A nanobody against a Fundidesulfovibrio MORN repeat protein

The nanobody covers a surface made mostly of β-strands on a MORN repeat protein from Fundidesulfovibrio, where aromatic and aliphatic side chains lie among charged ones. All structures and binding effects here come from computation, not measurement.

The target sequence: MRVLFLLLLLAFTAVPARSMDQPSVSPEEMEERGGLIHKAGDNAPFTGLVRDLHASGKPRLEARYEAGRLAWSRLWYESGQLAEEVAVAQDTWTIKRYAENGRIEEETVARFRDGRKFSEQSRLWDESGVLRTEAGFQGGKLQGPLKEYAPDGALVRDEVYEQGKLVRKNK

The starting nanobody: QVQLAESGGGLVQPGGSLRLSCSASGGFSIILNRGWYRQAPGKQRELVASIEGYDILITNYADSVKGRFTISRDNVEKRVYLEMNNLKPEDTAVYYCNADYGDTEYWGQGTQVTVSS

The two are predicted to dock like this:
């Protein structure tokens, strides 16, 4: 079972070498025009992979663009630990950020409407892995539950907002 | 409340370099849209450079600083930097860190950059 499953994974990764050897460009070769990413000197919006390295030669940035728009990106610490992932599905952006020890520090889901950020929901953790903040925004204003936690995990702020105004204070 | 703090300003000779740093503290430490503005004596505050949104490659620069200044973001330290190279006397100004979160703007106290012999 495991051997056959590994062979199937290898078969799937045996997509034409072109897709596995996909060329990449450095950030210095890129420019932004009208909200779209281009390779400098190219009229068409960029589709492909942008890569950059730390001075040590370890990966620093990997970002995929489709017709000038970000599809996903990854950032790494100099240590090689993943620091950030961004994924874009239609108008929904998911952002995850990690401490150097690999613990999650932030999860954010942002939704765009007509090219503008419409809403955002975020969770923040401290270095001990304790959830410290949960908050939502709509139209740039606090919207929905706002919760804050002490370092021991105790709920110390529990409020509800509508359009930036406090409408309920539970704690 | 979010509080922004600038550092790295100072006195430098023409052709020199400085690196400004902006950090955030306070309630929400997530600062997504970050920018640097400057104000010279007798002039209006102007945009110098900004990073907008979640795409680290989408940056904006004033024409007067393109090729000399570089804005960058350190997501780990939650800092934004302005690398200033080949400084000119006309770059003399107070430099302000700015951050947007929706319709809310936050500003630092400013740091002086003086380019003079």
């Amino acid at each position: 079972m495991r051997v056959l499953f590994l062979l199937l994974l290898l078969a799937f990764t045996a997509v034409p070498a072109r897709s596995m050897d996909q060329p990449s460009v450095s950030p210095e070769e890129m420019e932004e025009r009208g909200g779209l990413i281009h390779k400098a000197g190219d009229n068409a919006p960029f589709t492909g992979l942008v890569r950059d390295l730390h001075a040590s030669g370890k990966p620093r940035l990997e970002a995929r663009y489709e017709a000038g728009r970000l599809a996903w990106s990854r950032l790494w610490y100099e240590s090689g630990q993943l620091a950030e992932e961004v994924a874009v599905a239609q108008d929904t952006w998911t952002i995850k950020r990690y401490a150097e020890n690999g613990r999650i520090e932030e999860e954010t889901v942002a939704r765009f409407r007509d090219g503008r950020k419409f809403s955002e929901q975020s969770r923040l953790w401290d270095e001990s892995g304790v959830l410290r903040t949960e908050a939502g925004f709509q139209g740039g204003k606090l919207q929905g539950p706002l919760k804050e936690y002490a370092p021991d995990g105790a709920l110390v702020r529990d409020e509800v907002y509508e359009q930036g105004k406090l409408v309920r204070k539970n704690k | 409340q979010v509080q922004l703090a600038e550092s790295g300003g100072g006195l430098v000779q023409p052709g020199g370099s400085l690196r400004l740093s902006c950090s955030a503290s306070g309630g929400f430490s997530i600062i997504l849209n970050r920018g640097w503005y400057r104000q010279a004596p007798g002039k209006q505050r102007e945009l110098v450079a900004s990073i907008e949104g979640y795409d680290i490659l989408i940056t904006n620069y004033a024409d007067s600083v393109k090729g000399r200044f570089t804005i960058s973001r350190d997501n780990v330290e939650k800092r934004v930097y302005l690398e200033m190279n080949n400084l000119k006397p006309e770059d003399t100004a107070v430099y302000y860190c700015n951050a947007d979160y929706g319709d809310t703007e936050y500003w630092g106290q400013g740091t002086q950059v003086t380019v003079s012999s």

Numbering is sequential along each chain, with no antibody scheme. Each variant is compared with the parent, the best design so far.

The replacement p.Tyr54Trp, in CDR2, is predicted to be strongly deleterious. The tyrosine lies against target Trp93, Ile95, Ala110, Phe112 and Lys117 and hydrogen-bonds to Glu120. With tryptophan the binder cannot be placed reliably, so perhaps the larger ring does not fit in this setting.

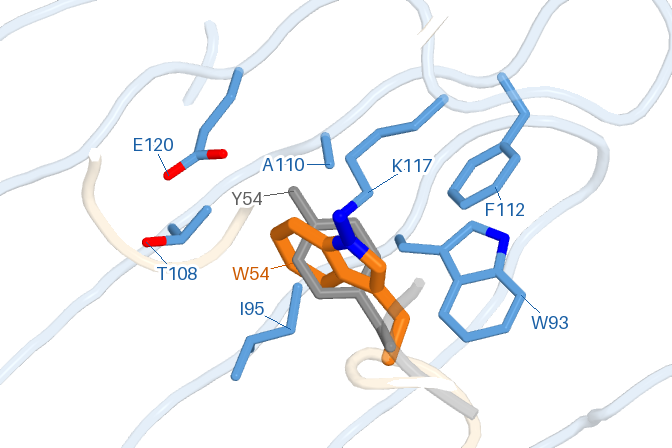
The p.Tyr54Trp site, with the old side chain gray, the new one orange, and target residues including Trp93, Phe112 and Glu120 blue. Each close-up shows one of several predicted models, with close polar atoms joined by dashes; a bond that most other predictions lack is treated as absent in the text.

In CDR3, p.Tyr101Val is predicted to be neutral. Valine gives up the tyrosine's hydrogen bond to target Glu120 and its contact with Phe137, while a new backbone hydrogen bond between binder Asp103 and target Gly140 may compensate. The parent stays.

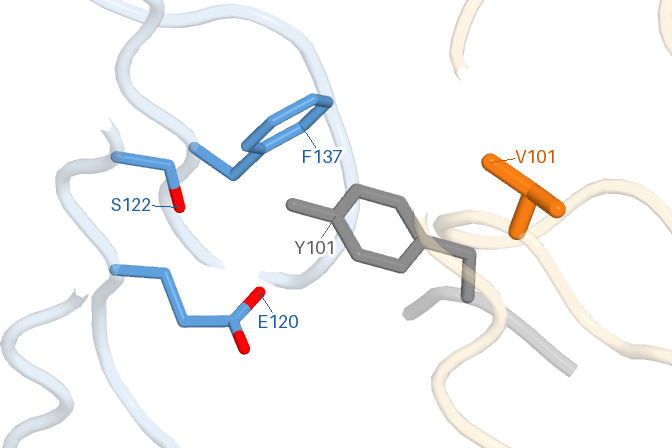
The p.Tyr101Val site beside target Glu120, Ser122 and Phe137.

Computed binding goes down sharply with p.Phe28Leu, p.Tyr54Leu and p.Tyr101Val. No dependable pose remains once these rings leave target Phe137 and the Trp93 patch. Since valine alone is tolerated at binder position 101, suspicion falls on the leucines.

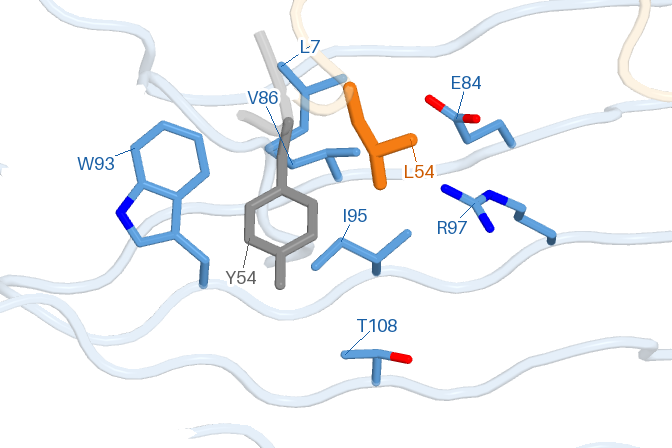
The p.Tyr54Leu site with target Val86, Trp93 and Ile95.

Combining p.Tyr54Val, p.Asp55Ile and p.Leu57Thr is expected to give a much weaker binder. In the parent, Asp55 hydrogen-bonds to target Tyr65, and binder Leu57 rests on target Val50 and Tyr65. The variant has no convincing placement, plausibly because so much of CDR2's grip goes at once.

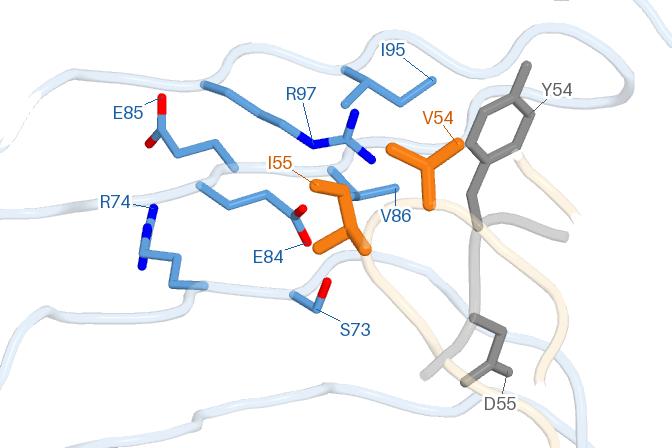
The p.Tyr54Val and p.Asp55Ile sites, laid onto the parent's pose, near target Glu84, Val86, Ile95 and Arg97.

With p.Ile30Asn, in CDR1, predicted affinity increases greatly. Isoleucine puts hydrocarbon against target Glu106, whereas asparagine keeps the contact and hydrogen-bonds to both Glu106 and Ser122. An amide seems better suited to this polar spot, even though binder Tyr54 loses its bond to target Glu120. This becomes the parent.

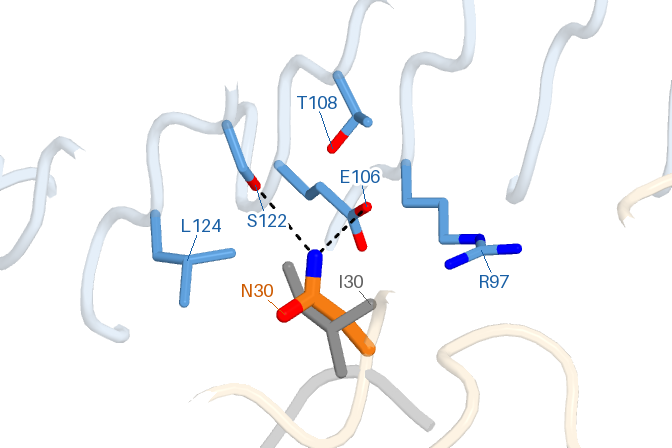
The p.Ile30Asn site among target Glu106, Thr108 and Ser122.

The variant with p.Gly53Asn, p.Tyr54Trp and p.Gly102Asp is less likely to bind, by the model. Binder Asn53 gains a hydrogen bond to target Lys117, binder Asp102 forms a salt bridge with target Arg116, and tryptophan keeps the tyrosine's partners. Framework Asn75 loses a bond to the backbone of target Trp76, but the contacts do not clearly explain the decline.

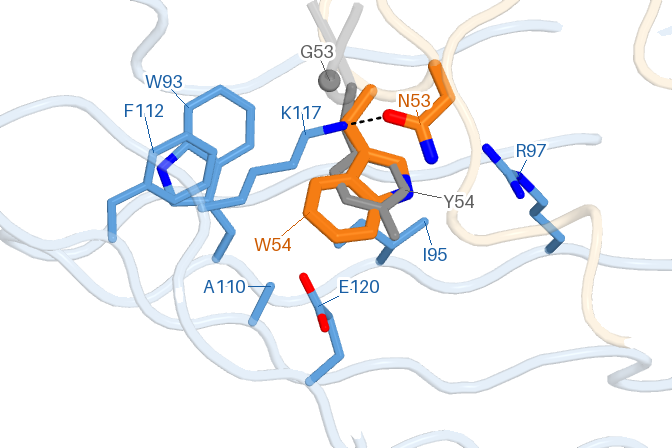
The p.Tyr54Trp and p.Gly53Asn sites with target Trp93, Phe112 and Lys117.

Together, p.Tyr54Trp, p.Tyr101Phe and p.Gly102Asp are predicted to be highly deleterious. In this parent, Tyr101 hydrogen-bonds to target Glu120 and the Phe118 backbone, and phenylalanine, lacking the hydroxyl, keeps neither bond. The binder also shifts, taking its Asn30 away from target Glu106. Either loss could contribute.

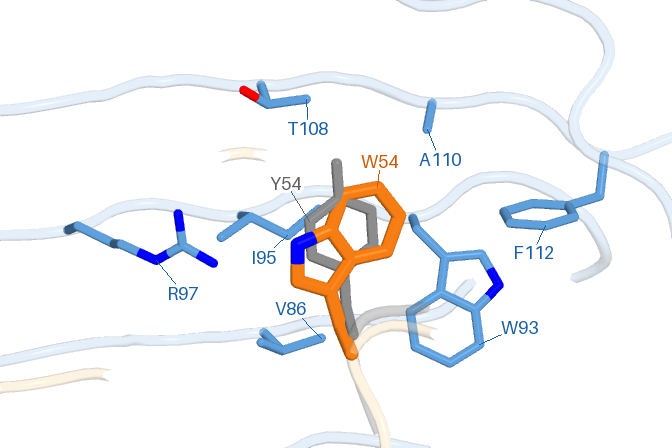
The p.Tyr54Trp site against target Trp93, Ile95, Ala110 and Phe112.

Predicted affinity decreases steeply with p.Ile31Arg, p.Gly53Trp and p.Asp55Asn. Binder Ile31 touches target Glu120 and Phe137, but in the variant's shifted pose the arginine pairs with target Glu106 and the tryptophan leans on Arg97. Binder Asn30 loses its bonds to target Glu106 and Ser122, which the new salt bridge apparently cannot repay.

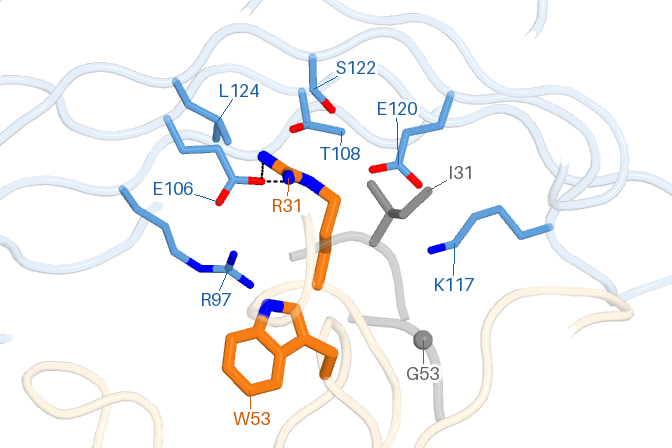
The p.Ile31Arg and p.Gly53Trp sites near target Arg97, Glu106 and Glu120.

Computed binding goes up with p.Gly53Asn, p.Gly102Asp and p.Thr104Val. The old residues only graze the target. Now the asparagine hydrogen-bonds to target Arg97 and Lys117, the aspartate pairs with Arg116, and the valine lies against Gly140 and Lys141. Polar and acidic groups plausibly suit this basic stretch, though no replacement can be credited alone. All three are carried forward.

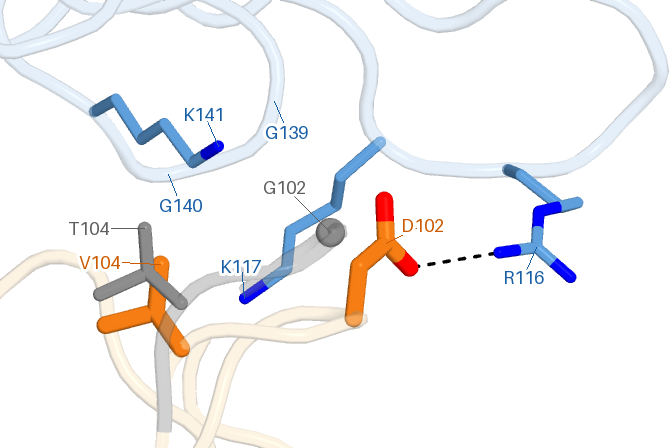
The p.Thr104Val and p.Gly102Asp sites beside target Arg116, Gly140 and Lys141.

A much weaker binder is expected from p.Tyr54Trp, p.Tyr101Phe and p.Val104Thr. Both rings stay packed, and threonine bonds to the backbone of target Gly140. However, the hydrogen bonds of binder Tyr101 disappear, as do those from binder Asn30 to target Ser122 and from binder Ile31 and Asn33 to target Lys117. The thinner polar network may be the cost.

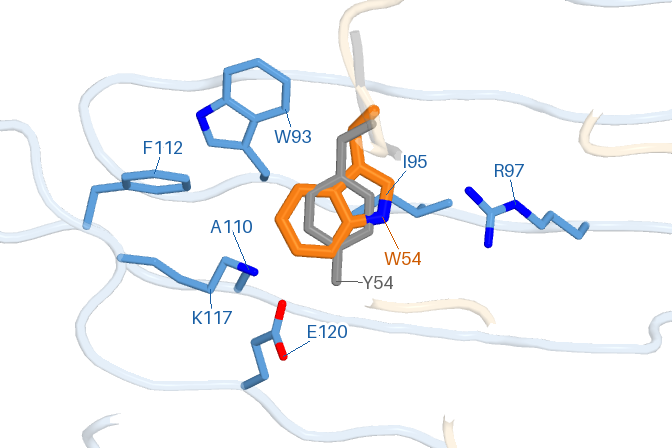
The p.Tyr54Trp site with target Trp93, Lys117 and Glu120.

The set p.Glu52Asn, p.Tyr54Trp and p.Val104Thr is predicted to be beneficial. The binder shifts, and tryptophan adds target Thr108 to the tyrosine's contacts. Binder Ser29 now bonds to target Ser122, and binder Asn30 to target Lys117, while neither Asn52 nor Thr104 of the binder holds a lasting contact. This variant differs from the preceding one only in having Asn52 and keeping Tyr101, so the value of Trp54 appears to depend on its surroundings. It becomes the parent.

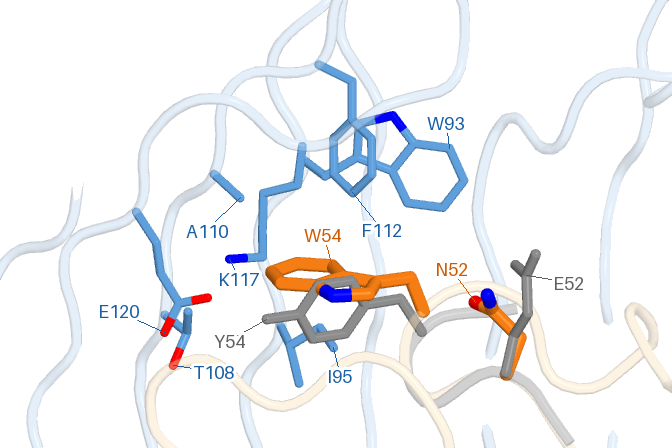
The p.Tyr54Trp and p.Glu52Asn sites with target Trp93, Thr108 and Phe112.

With p.Gly27Pro, p.Ser29Thr and p.Ile58Val, predicted affinity decreases. Threonine loses the serine's bond to target Ser122 and contact with Phe137, and binder Asn30 lets go of target Lys117 and Glu120. Proline or the branched threonine may reshape CDR1, outweighing the valine's contact with target Glu32.

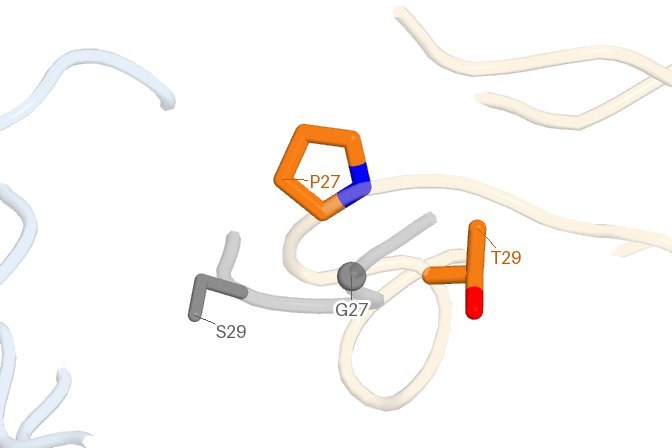
The p.Ser29Thr and p.Gly27Pro sites, with the parent laid onto the new pose and no target residue near enough to draw.

By the model, p.Ile56Val, p.Leu57Phe and p.Asp103Phe make the nanobody far less likely to bind. Valine loses the isoleucine's hold on target Leu61 and Leu75, while binder Phe57 keeps the leucine's partners. Binder Phe103 reaches target Thr133, Ala135 and Phe137, but the pose moves and CDR1 hydrogen bonds break, which probably cancels that gain.

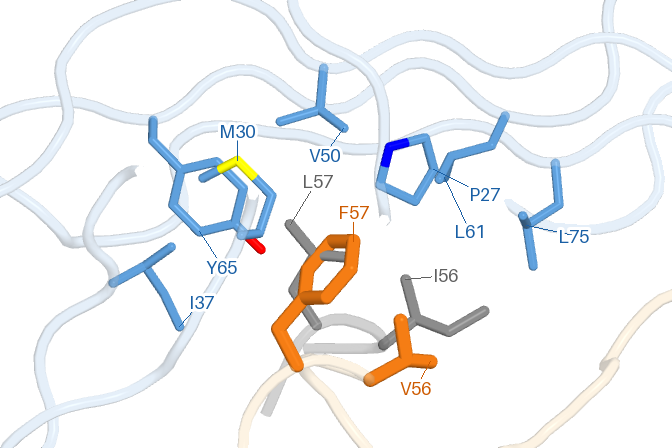
The p.Leu57Phe and p.Ile56Val sites among target Val50, Leu61, Tyr65 and Leu75.

On its own, p.Ile56Thr sends computed binding far down. The smaller, polar threonine only brushes target Leu61 and Leu75, and binder Ser29 also loses its contacts. These leucines seem to need a full hydrophobic partner.

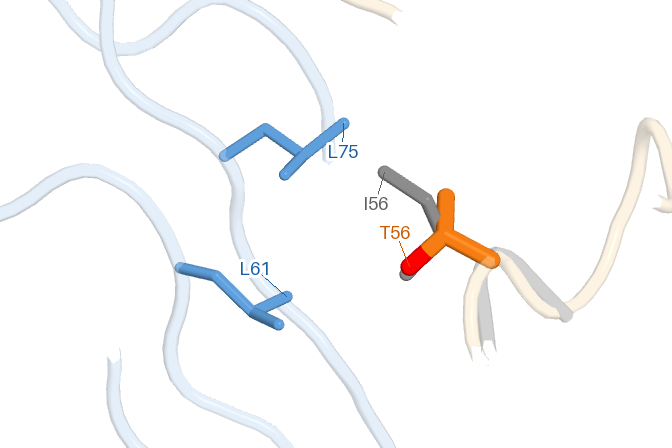
The p.Ile56Thr site facing target Leu61 and Leu75.

The replacements p.Asn30Tyr, p.Asn53Glu and p.Trp54Ser are predicted to be severely deleterious. They remove the amides that bond to target Lys117 and Arg97, along with the ring covering the Trp93 patch. No trustworthy pose emerges, so the damage cannot be apportioned.

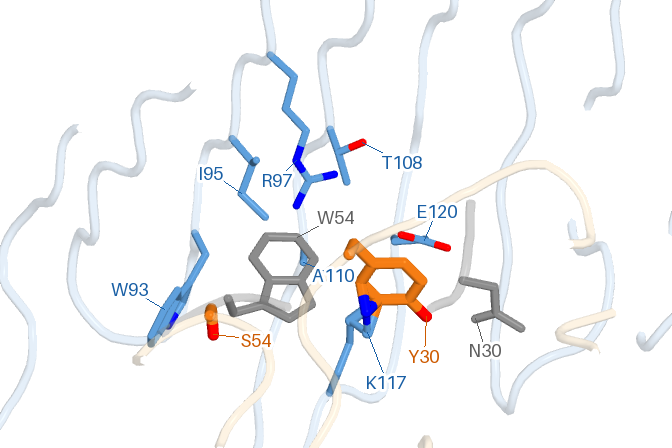
The p.Trp54Ser and p.Asn30Tyr sites near target Trp93, Lys117 and Glu120.

A large decrease in predicted affinity follows p.Gly27Glu, p.Asn53Gly and p.Ile56Leu. In a shifted pose, the glutamate approaches the like charge of target Glu148, glycine forfeits the bonds to Arg97, and leucine keeps Leu75 but misses Leu61. Each is a plausible cost.

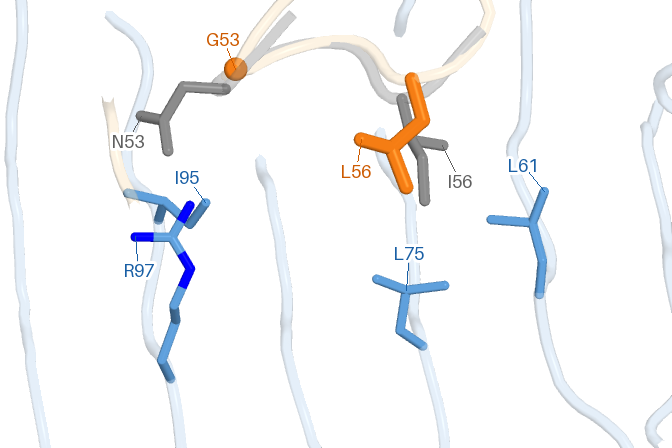
The p.Ile56Leu and p.Asn53Gly sites with target Leu61, Leu75 and Arg97.

The variant carrying p.Leu32Pro, p.Leu57Asp and p.Asp103Asn is expected to be a far weaker binder. Binder Leu57 nestles among target Pro27, Met30, Val50 and Tyr65, whereas aspartate just skims Pro27 as the pose shifts. A carboxylate probably suits this nonpolar patch poorly, though proline could also distort CDR1.

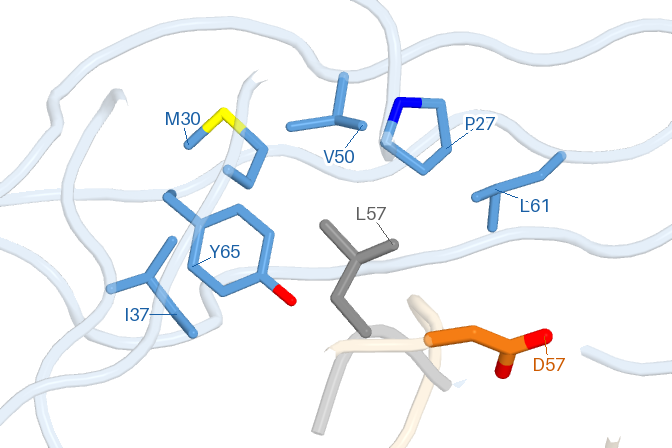
The p.Leu57Asp site by target Pro27, Met30, Val50 and Tyr65.

Computed binding drops heavily with p.Gly27Thr, p.Trp54Gln and p.Leu57Asp. The binder adopts a different pose, with glutamine scarcely reaching target Trp93 and aspartate only grazing Pro27. Making both hydrophobic anchors polar is the likely cause.

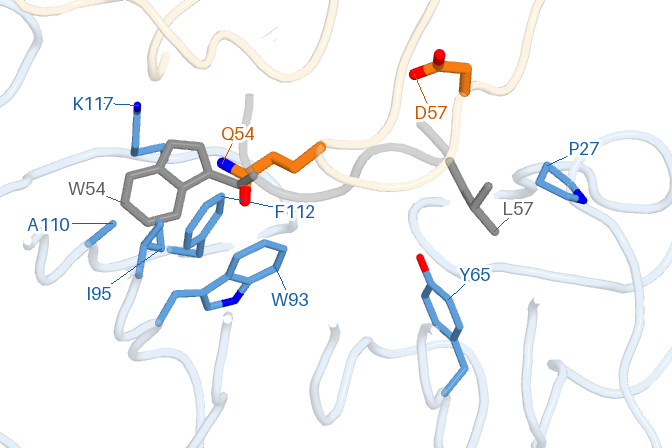
The p.Trp54Gln and p.Leu57Asp sites with target Pro27, Tyr65, Trp93 and Phe112.

The best design overall carries p.Ile30Asn, p.Glu52Asn, p.Gly53Asn, p.Tyr54Trp and p.Gly102Asp, with position 104 back to threonine. Its interface is modelled with confidence, and it is expected to be a much stronger binder than the start.

Its sequence: QVQLAESGGGLVQPGGSLRLSCSASGGFSNILNRGWYRQAPGKQRELVASINNWDILITNYADSVKGRFTISRDNVEKRVYLEMNNLKPEDTAVYYCNADYDDTEYWGQGTQVTVSS

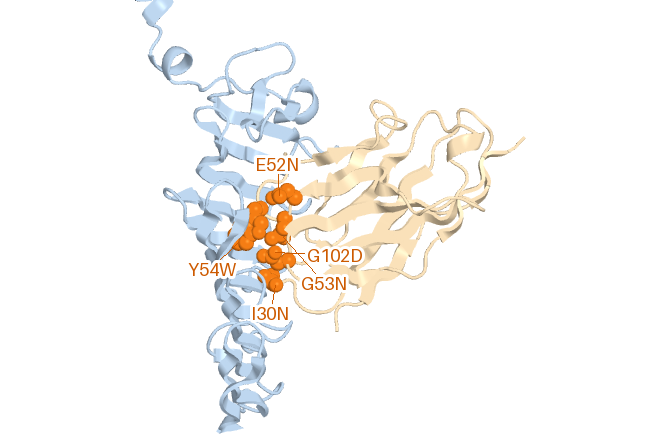
The whole final complex, with the target pale blue, the binder pale orange and side chains that differ from the start as orange spheres.

For this target, the predictions favor a hydrophobic core in CDR2. That means an aromatic ring at binder position 54 over target Trp93, Ile95 and Phe112, isoleucine at 56 against target Leu61 and Leu75, and leucine at 57 against target Val50 and Tyr65. Tryptophan at 54 is favored only in the combination that includes binder Asn52 and Tyr101.

Around that core they favor polar partners. Asparagine at binder position 30 has the clearest support. The best design also sets its Ser29 against target Ser122, its Asn53 against target Arg97, its Asp55 against target Tyr65 and its Asp102 against target Lys117. The predictions argue against small or polar side chains at 54, 56 and 57, and against combinations that add packing or charge pairs at the expense of the CDR1 hydrogen bonds.